Designing a nanobody against a KaiB domain-containing protein

A surface that mixes greasy side chains, acidic groups and exposed backbone poses a chemical problem: a binder must cover the nonpolar parts while replacing the hydrogen bonds that polar groups lose when water leaves. Such a site, formed by helix, loop and strand, lies on the KaiB domain-containing protein of Thiosulfativibrio zosterae.

Target sequence: MLEMPGVIMYKFRLFYVANKSSESKIAAFKESLQANMIEPWDLELIDVMEKPEIAAENNIFATPTLIRNLPEPVKKLIIDLTKLNDIVLQLTK

Starting nanobody: QVQLQESGGGLVQAGGSLRLSCAASGSTSSIYLSGWYRQAPGKQRELLASINSAGRTKYADSVKDRFTISRDNAKNTVYLQINSLKPEDTAVYYCNSFSWDETLRPEEYWGQGTQVTVSS

Folding the sequences together gives this model.
Amino acid sequence: MLEMPGVIMYKFRLFYVANKSSESKIAAFKESLQANMIEPWDLELIDVMEKPEIAAENNIFATPTLIRNLPEPVKKLIIDLTKLNDIVLQLTK
Amino acid sequence: QVQLQESGGGLVQAGGSLRLSCAASGSTSSIYLSGWYRQAPGKQRELLASINSAGRTKYADSVKDRFTISRDNAKNTVYLQINSLKPEDTAVYYCNSFSWDETLRPEEYWGQGTQVTVSS
């Protein structure tokens, strides 16, 4: 659905380890994206303990790690979910 | 599920103005981004303006001095004010929205469009 001129779709994957602390921080991250993004976006959450093959395919050696697959070029960031404003700014440059 | 219905189009003389409305129904609390597009005959559909759930807006350069997007949350309605209309603004105007489904994945919804015709 992103075939139209002037439309930029952001696609993110967040590789993480699920626990109570990470779940609340991920919810806050989604809220920050929702407030700051003016383009359509999608966030895929990948628990590396449940899907280690996907983590290996993406060379994930630390969590949390965020990959922006779209728009090109692909960006990969080892991130600190306690610093949400820095993350969103880096993802949209 | 979200349903979108555009209204407010019509025939207008050059220099005139119209206010387009995009009324949303259904699971509207999950909408995180709304936009207005247009498509003229023989051309690709183009984004004109966007507004997110926090009220942040963005405009295409071609229209930013003449078009204004706004939202009335009480009515679940997004507006596009289109001023100083020119014959080249003649097109079908569409609204869309992105919302989260039950699995927190984005889904895109479109209205059926409203015709704007600008006569010289």

Residues are numbered sequentially along each chain, without an antibody numbering scheme. All structures and binding outcomes here come from computation, and none has been measured. Each round mutates the working design, the best nanobody so far, and is judged against it.

1. The first round combines N52D, R56N and E108Y. In CDR2, Asn52 hydrogen-bonds to the backbone of target Ala35 and Met37, and Arg56 to target Asn36; CDR3's Glu108 grazes the target's N-terminus. The mutations are predicted to weaken binding and are discarded. No reliable pose emerges, but aspartate, lacking asparagine's donor group, may suit those backbone partners poorly.

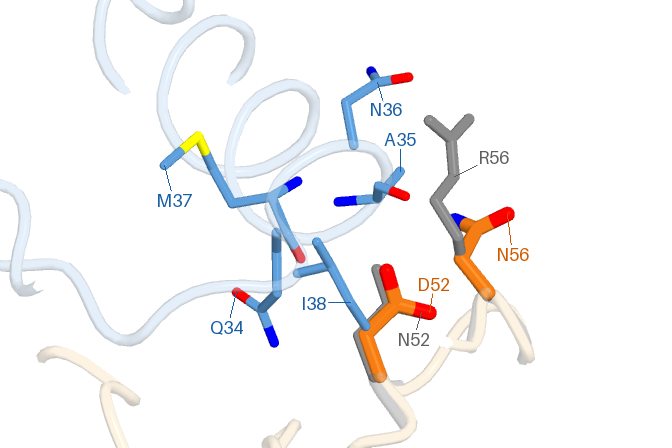
N52D and R56N, laid onto the earlier pose near target Gln34 to Ile38, with old side chains gray, new ones orange and target residues blue. The close-ups each come from a single predicted structure, whose polar contacts are dashed; a bond that most other predictions lack is treated as absent in the text.

2. F98Y, R105H and P106S alter CDR3, where Phe98 rests on target Pro40, Arg105 forms a salt bridge with target Asp42, and Pro106 lies against that aspartate. Predicted binding strengthens, making this the working design. Tyr98 retains its contact and His105 loses the bridge. Ser106 hydrogen-bonds to Asp42 and the target's Trp41 backbone, while binder Leu104 pairs backbones with target Leu43. Serine offers an NH and a hydroxyl that proline lacks, a plausible advantage, though the three mutations share the credit.

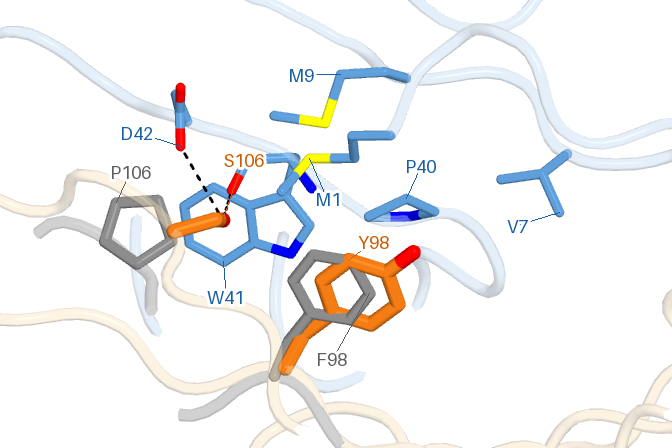
P106S and F98Y beside target Pro40, Trp41 and Asp42.

3. Next come K58L, W100Q and S106A. Lys58 touches target Ile38 and pairs with target Glu39, Trp100 contacts target Gln34 and Trp41, and Ser106 makes the bonds just described. Binding is predicted to stay about level, so none is kept. The pose shifts, and the salt bridge and serine hydroxyl disappear, but Gln100 bonds to target Asp42 and Leu43, perhaps compensating.

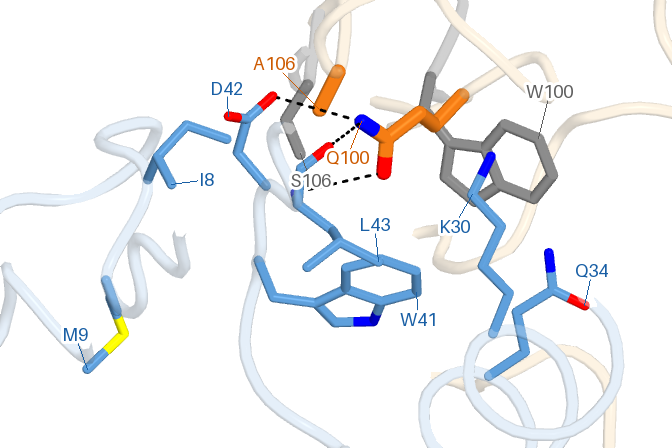
S106A and W100Q near target Trp41, Asp42 and Leu43.

4. E107R reverses the charge of a CDR3 residue with no persistent target contact. Predicted binding hardly changes, and Glu107 stays. The arginine finds no partner either, and binder Leu104 loses its contacts at no evident cost.

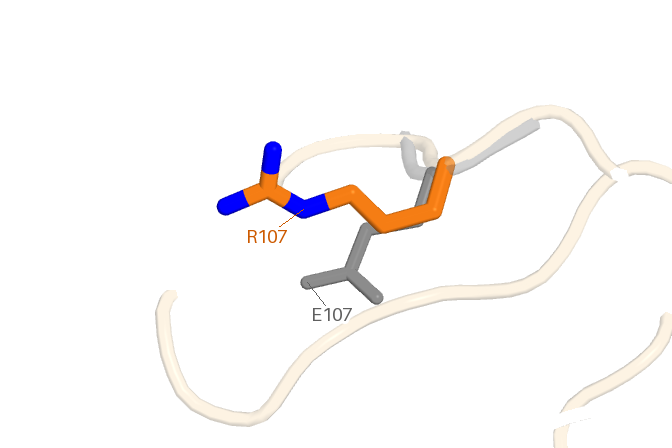
E107R, with no target residue close enough to draw.

5. L33K, N52H and L104G span all three CDRs. Leu33 covers target Ile38, Glu39 and Pro40, Asn52 bonds to the target backbone, and Leu104 contacts target Lys30, Leu43 and Leu45. The combination is predicted to weaken binding greatly and is dropped. The pose is uncertain; burying lysine's charge against nonpolar surface is one possible cause.

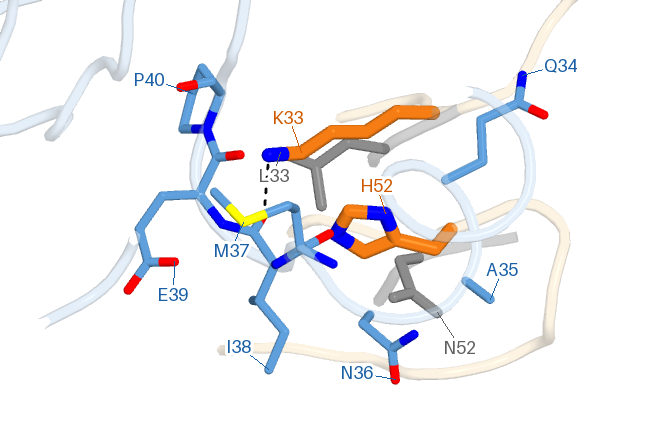
N52H and L33K beside target residues Gln34 to Pro40.

6. N52Y, T103L and S106W enlarge two hydrogen-bonding residues, Asn52 and Ser106, along with Thr103, which brushes target Leu43. Predicted binding weakens sharply, and the working design stands. No dependable complex is modelled. Tyrosine may be too large for asparagine's place, although its effect is not isolated.

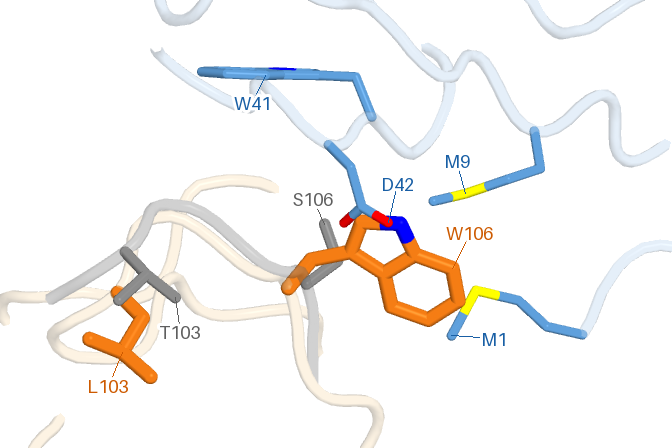
S106W and T103L, laid onto the earlier pose near target Met9, Trp41 and Asp42.

7. I51F changes a CDR2 residue that only skims target Ile38. It is predicted to weaken binding, so Ile51 remains. The ring makes equally little contact, and binder Tyr32 loses touch with target Pro40. The cost may be indirect, since this position usually faces the nanobody's core.

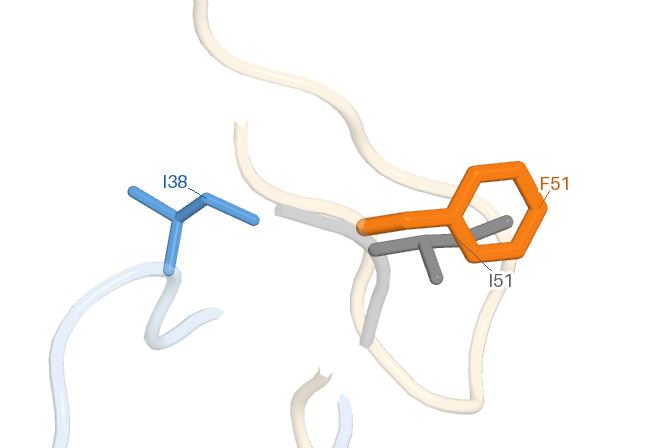
I51F near target Ile38.

8. This round joins S50Y, S106I and E108R. Ser50 sits against target Ile38, Ser106 bonds to target Trp41 and Asp42, and Glu108 grazes target Met1. Much weaker binding is predicted, and all are set aside. With no trustworthy pose, crowding of Ile38 by tyrosine is only a conjecture.

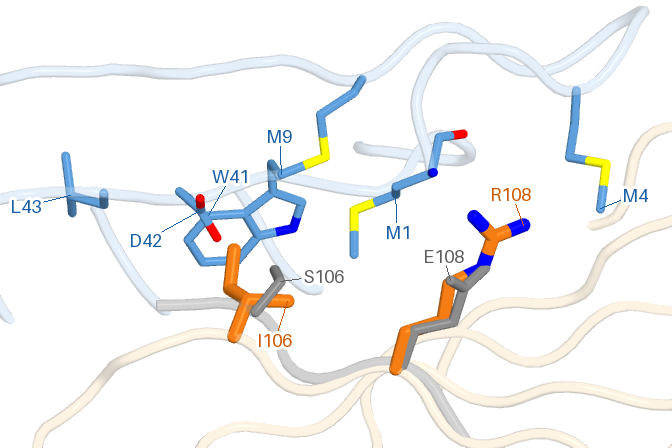
S106I and E108R, laid onto the earlier pose near target Met1, Trp41 and Asp42.

9. K58G, Y98V and H105N shrink Lys58, which contacts target Ile38 and Glu39; Tyr98, which covers target Pro40; and His105, at the fringe of target Asp42. Together they are predicted to weaken binding severely and are not retained. The binder cannot be placed with confidence, possibly because it gives up both nonpolar coverage and a salt bridge.

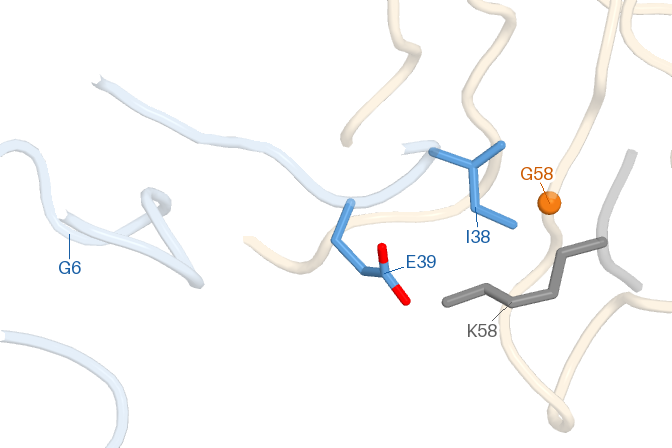
K58G near target Gly6, Ile38 and Glu39.

10. S106F alone replaces the serine bonded to target Trp41 and Asp42. The mutation is predicted to strengthen binding and joins the working design. The ring lies against target Met9, Trp41 and Asp42. Binder Trp100 gains contacts with target Lys30 and Asp42, while binder Leu104 disengages. Added buried surface apparently outweighs the lost hydrogen bonds.

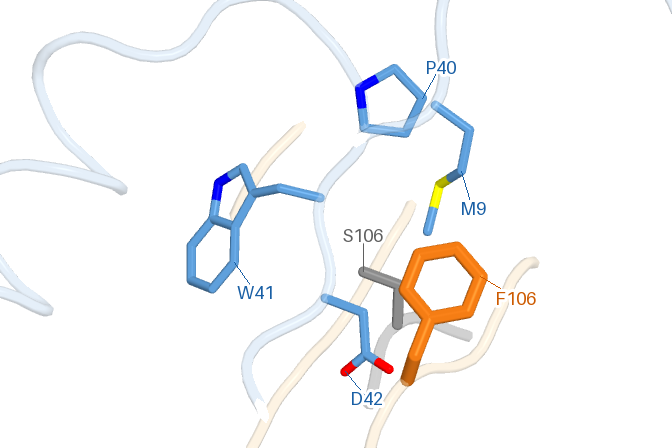
S106F beside target Met9, Pro40, Trp41 and Asp42.

11. L33M, S50A and F106Y modify the leucine over target Ile38 to Pro40, the serine beside Ile38, and the new phenylalanine. Predicted binding becomes far weaker, so they are discarded. Met33 preserves the leucine's contacts, but Ala50 scarcely reaches Ile38, Tyr106 loses target Trp41, and binder Trp100 loses its bond to target Asp42. Several small losses may add up.

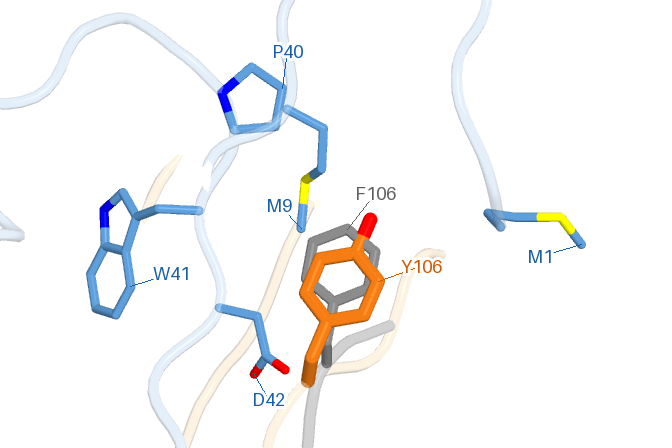
F106Y near target Met9, Trp41 and Asp42.

12. L33F, S50Y and F106I revisit these positions, with Leu33 and Ser50 flanking target Ile38 and Phe106 against target Met9 and Trp41. The set is predicted to weaken binding drastically and is dropped, with no credible pose. Tyr50 and Ile106 also occur together in round 8, so their effects remain entangled.

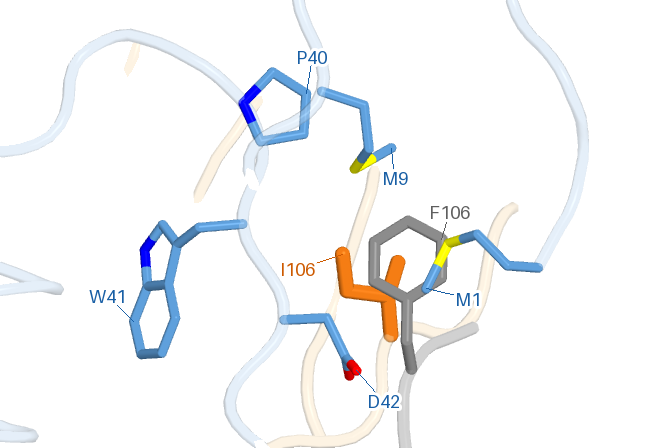
F106I near target Met9, Trp41 and Asp42.

13. Y32F, I51Q and F106M follow. CDR1's Tyr32 contacts target Pro40 and Trp41 and bonds to the latter's backbone, Ile51 skims target Ile38, and Phe106 covers target Met9 and Trp41. Weaker binding is predicted, leaving the working design unchanged. Met106 keeps the ring's contacts, but Phe32 loses the hydrogen bond and binder Trp100 loses two more. These polar losses, or glutamine near the nanobody's core, could be responsible.

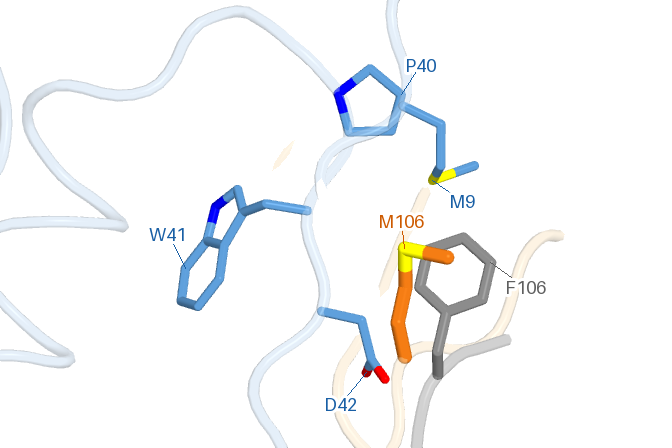
F106M beside target Met9, Pro40, Trp41 and Asp42.

14. W100H, E102D and F106S reshape CDR3. Trp100 contacts target Lys30 and Trp41 to Leu43, Glu102 forms a salt bridge with Lys30, and Phe106 covers target Met9 and Trp41. They are predicted to strengthen binding, and all three enter the working design. Asp102 has no lasting contact, but His100 bonds to the Trp41 backbone, Ser106 regains its bonds, and binder Leu104 again pairs with Leu43. Only His100 and Asp102 distinguish this design from that of round 2, so one or both may help the loop fit the target strand.

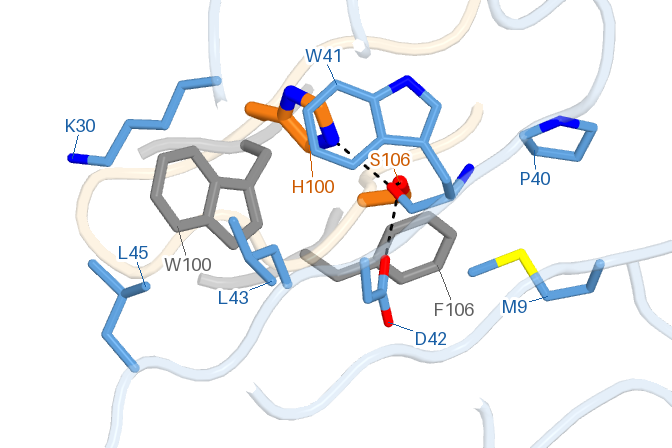
W100H and F106S near target Lys30, Trp41, Asp42 and Leu43.

15. S34M lengthens a CDR1 side chain that has no regular target contact. Predicted binding is essentially unchanged, and Ser34 stays. Methionine also fails to engage the target, and small gains and losses elsewhere seem to cancel.

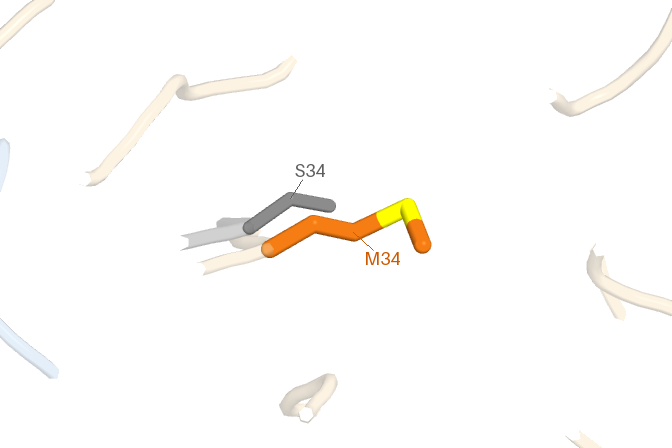
S34M, with no target residue close enough to draw.

16. Y32L, R56S and E108G remove Tyr32 from target Pro40 and Trp41, Arg56 from target Asn36, and Glu108 from target Met1. They are predicted to weaken binding substantially and are not kept. Leu32 still touches Trp41 but makes no hydrogen bond, Ser56 loses Asn36, and Gly108 holds nothing. Thinner contact at three places probably contributes.

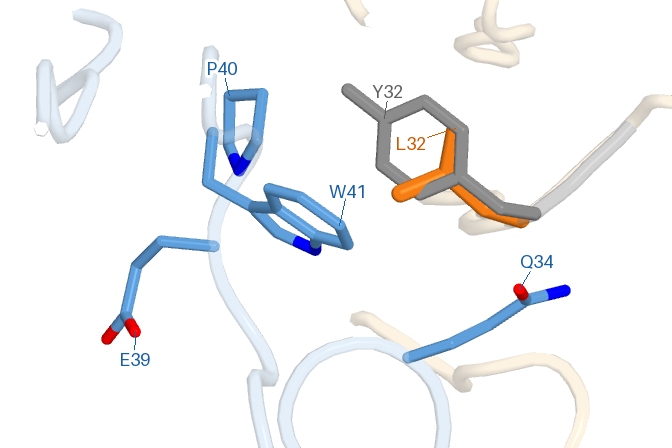
Y32L near target Gln34, Pro40 and Trp41.

17. D101E extends a CDR3 acid that has no stable target partner. It is predicted to leave binding much as before, so Asp101 remains. Glutamate likewise finds no partner, which probably explains the indifference.

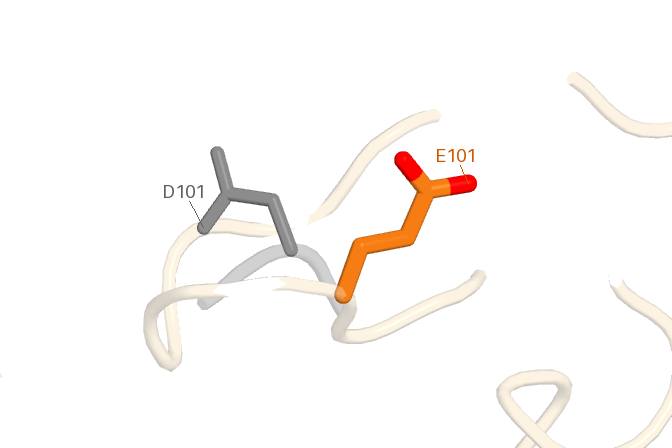
D101E, with no target residue close enough to draw.

The best design is that of round 14, carrying F98Y, W100H, E102D, R105H and P106S. Its interface is modelled with confidence, and it is predicted to bind far more strongly than the starting nanobody.

Final nanobody: QVQLQESGGGLVQAGGSLRLSCAASGSTSSIYLSGWYRQAPGKQRELLASINSAGRTKYADSVKDRFTISRDNAKNTVYLQINSLKPEDTAVYYCNSYSHDDTLHSEEYWGQGTQVTVSS

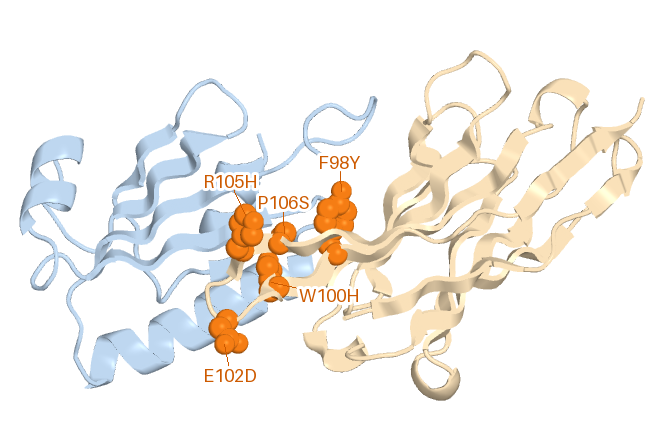
The final complex, with the target pale blue, the binder pale orange and side chains that differ from the start as orange spheres.

The predictions favor a binder that covers target Ile38 and Pro40 and supplies hydrogen bonds on either side. Leu33, a small Ser50, Lys58 and an aromatic Tyr98 provide the cover, with the lysine also pairing with target Glu39. On one side, the amide of Asn52 and the long Arg56 engage the target backbone from Ala35 to Met37. On the other, Tyr32, His100, Leu104, His105 and Ser106 bond to the target strand from Trp41 to Leu43. Binder position 106 also accepts phenylalanine, which beats serine when Trp100 and Glu102 are present. Framework residues Tyr37, Gln44, Arg45, Leu47 and Trp110 rest against target Met4, Pro5 and Val7.

The predictions argue against replacing binder Asn52, Leu33 or Tyr32 and against enlarging Ser50, although each warning rests on combined mutations. Phenylalanine at binder position 51 is unfavorable on its own, while the substitutions at 34, 101 and 107, which lack steady target contact, offer no predicted gain.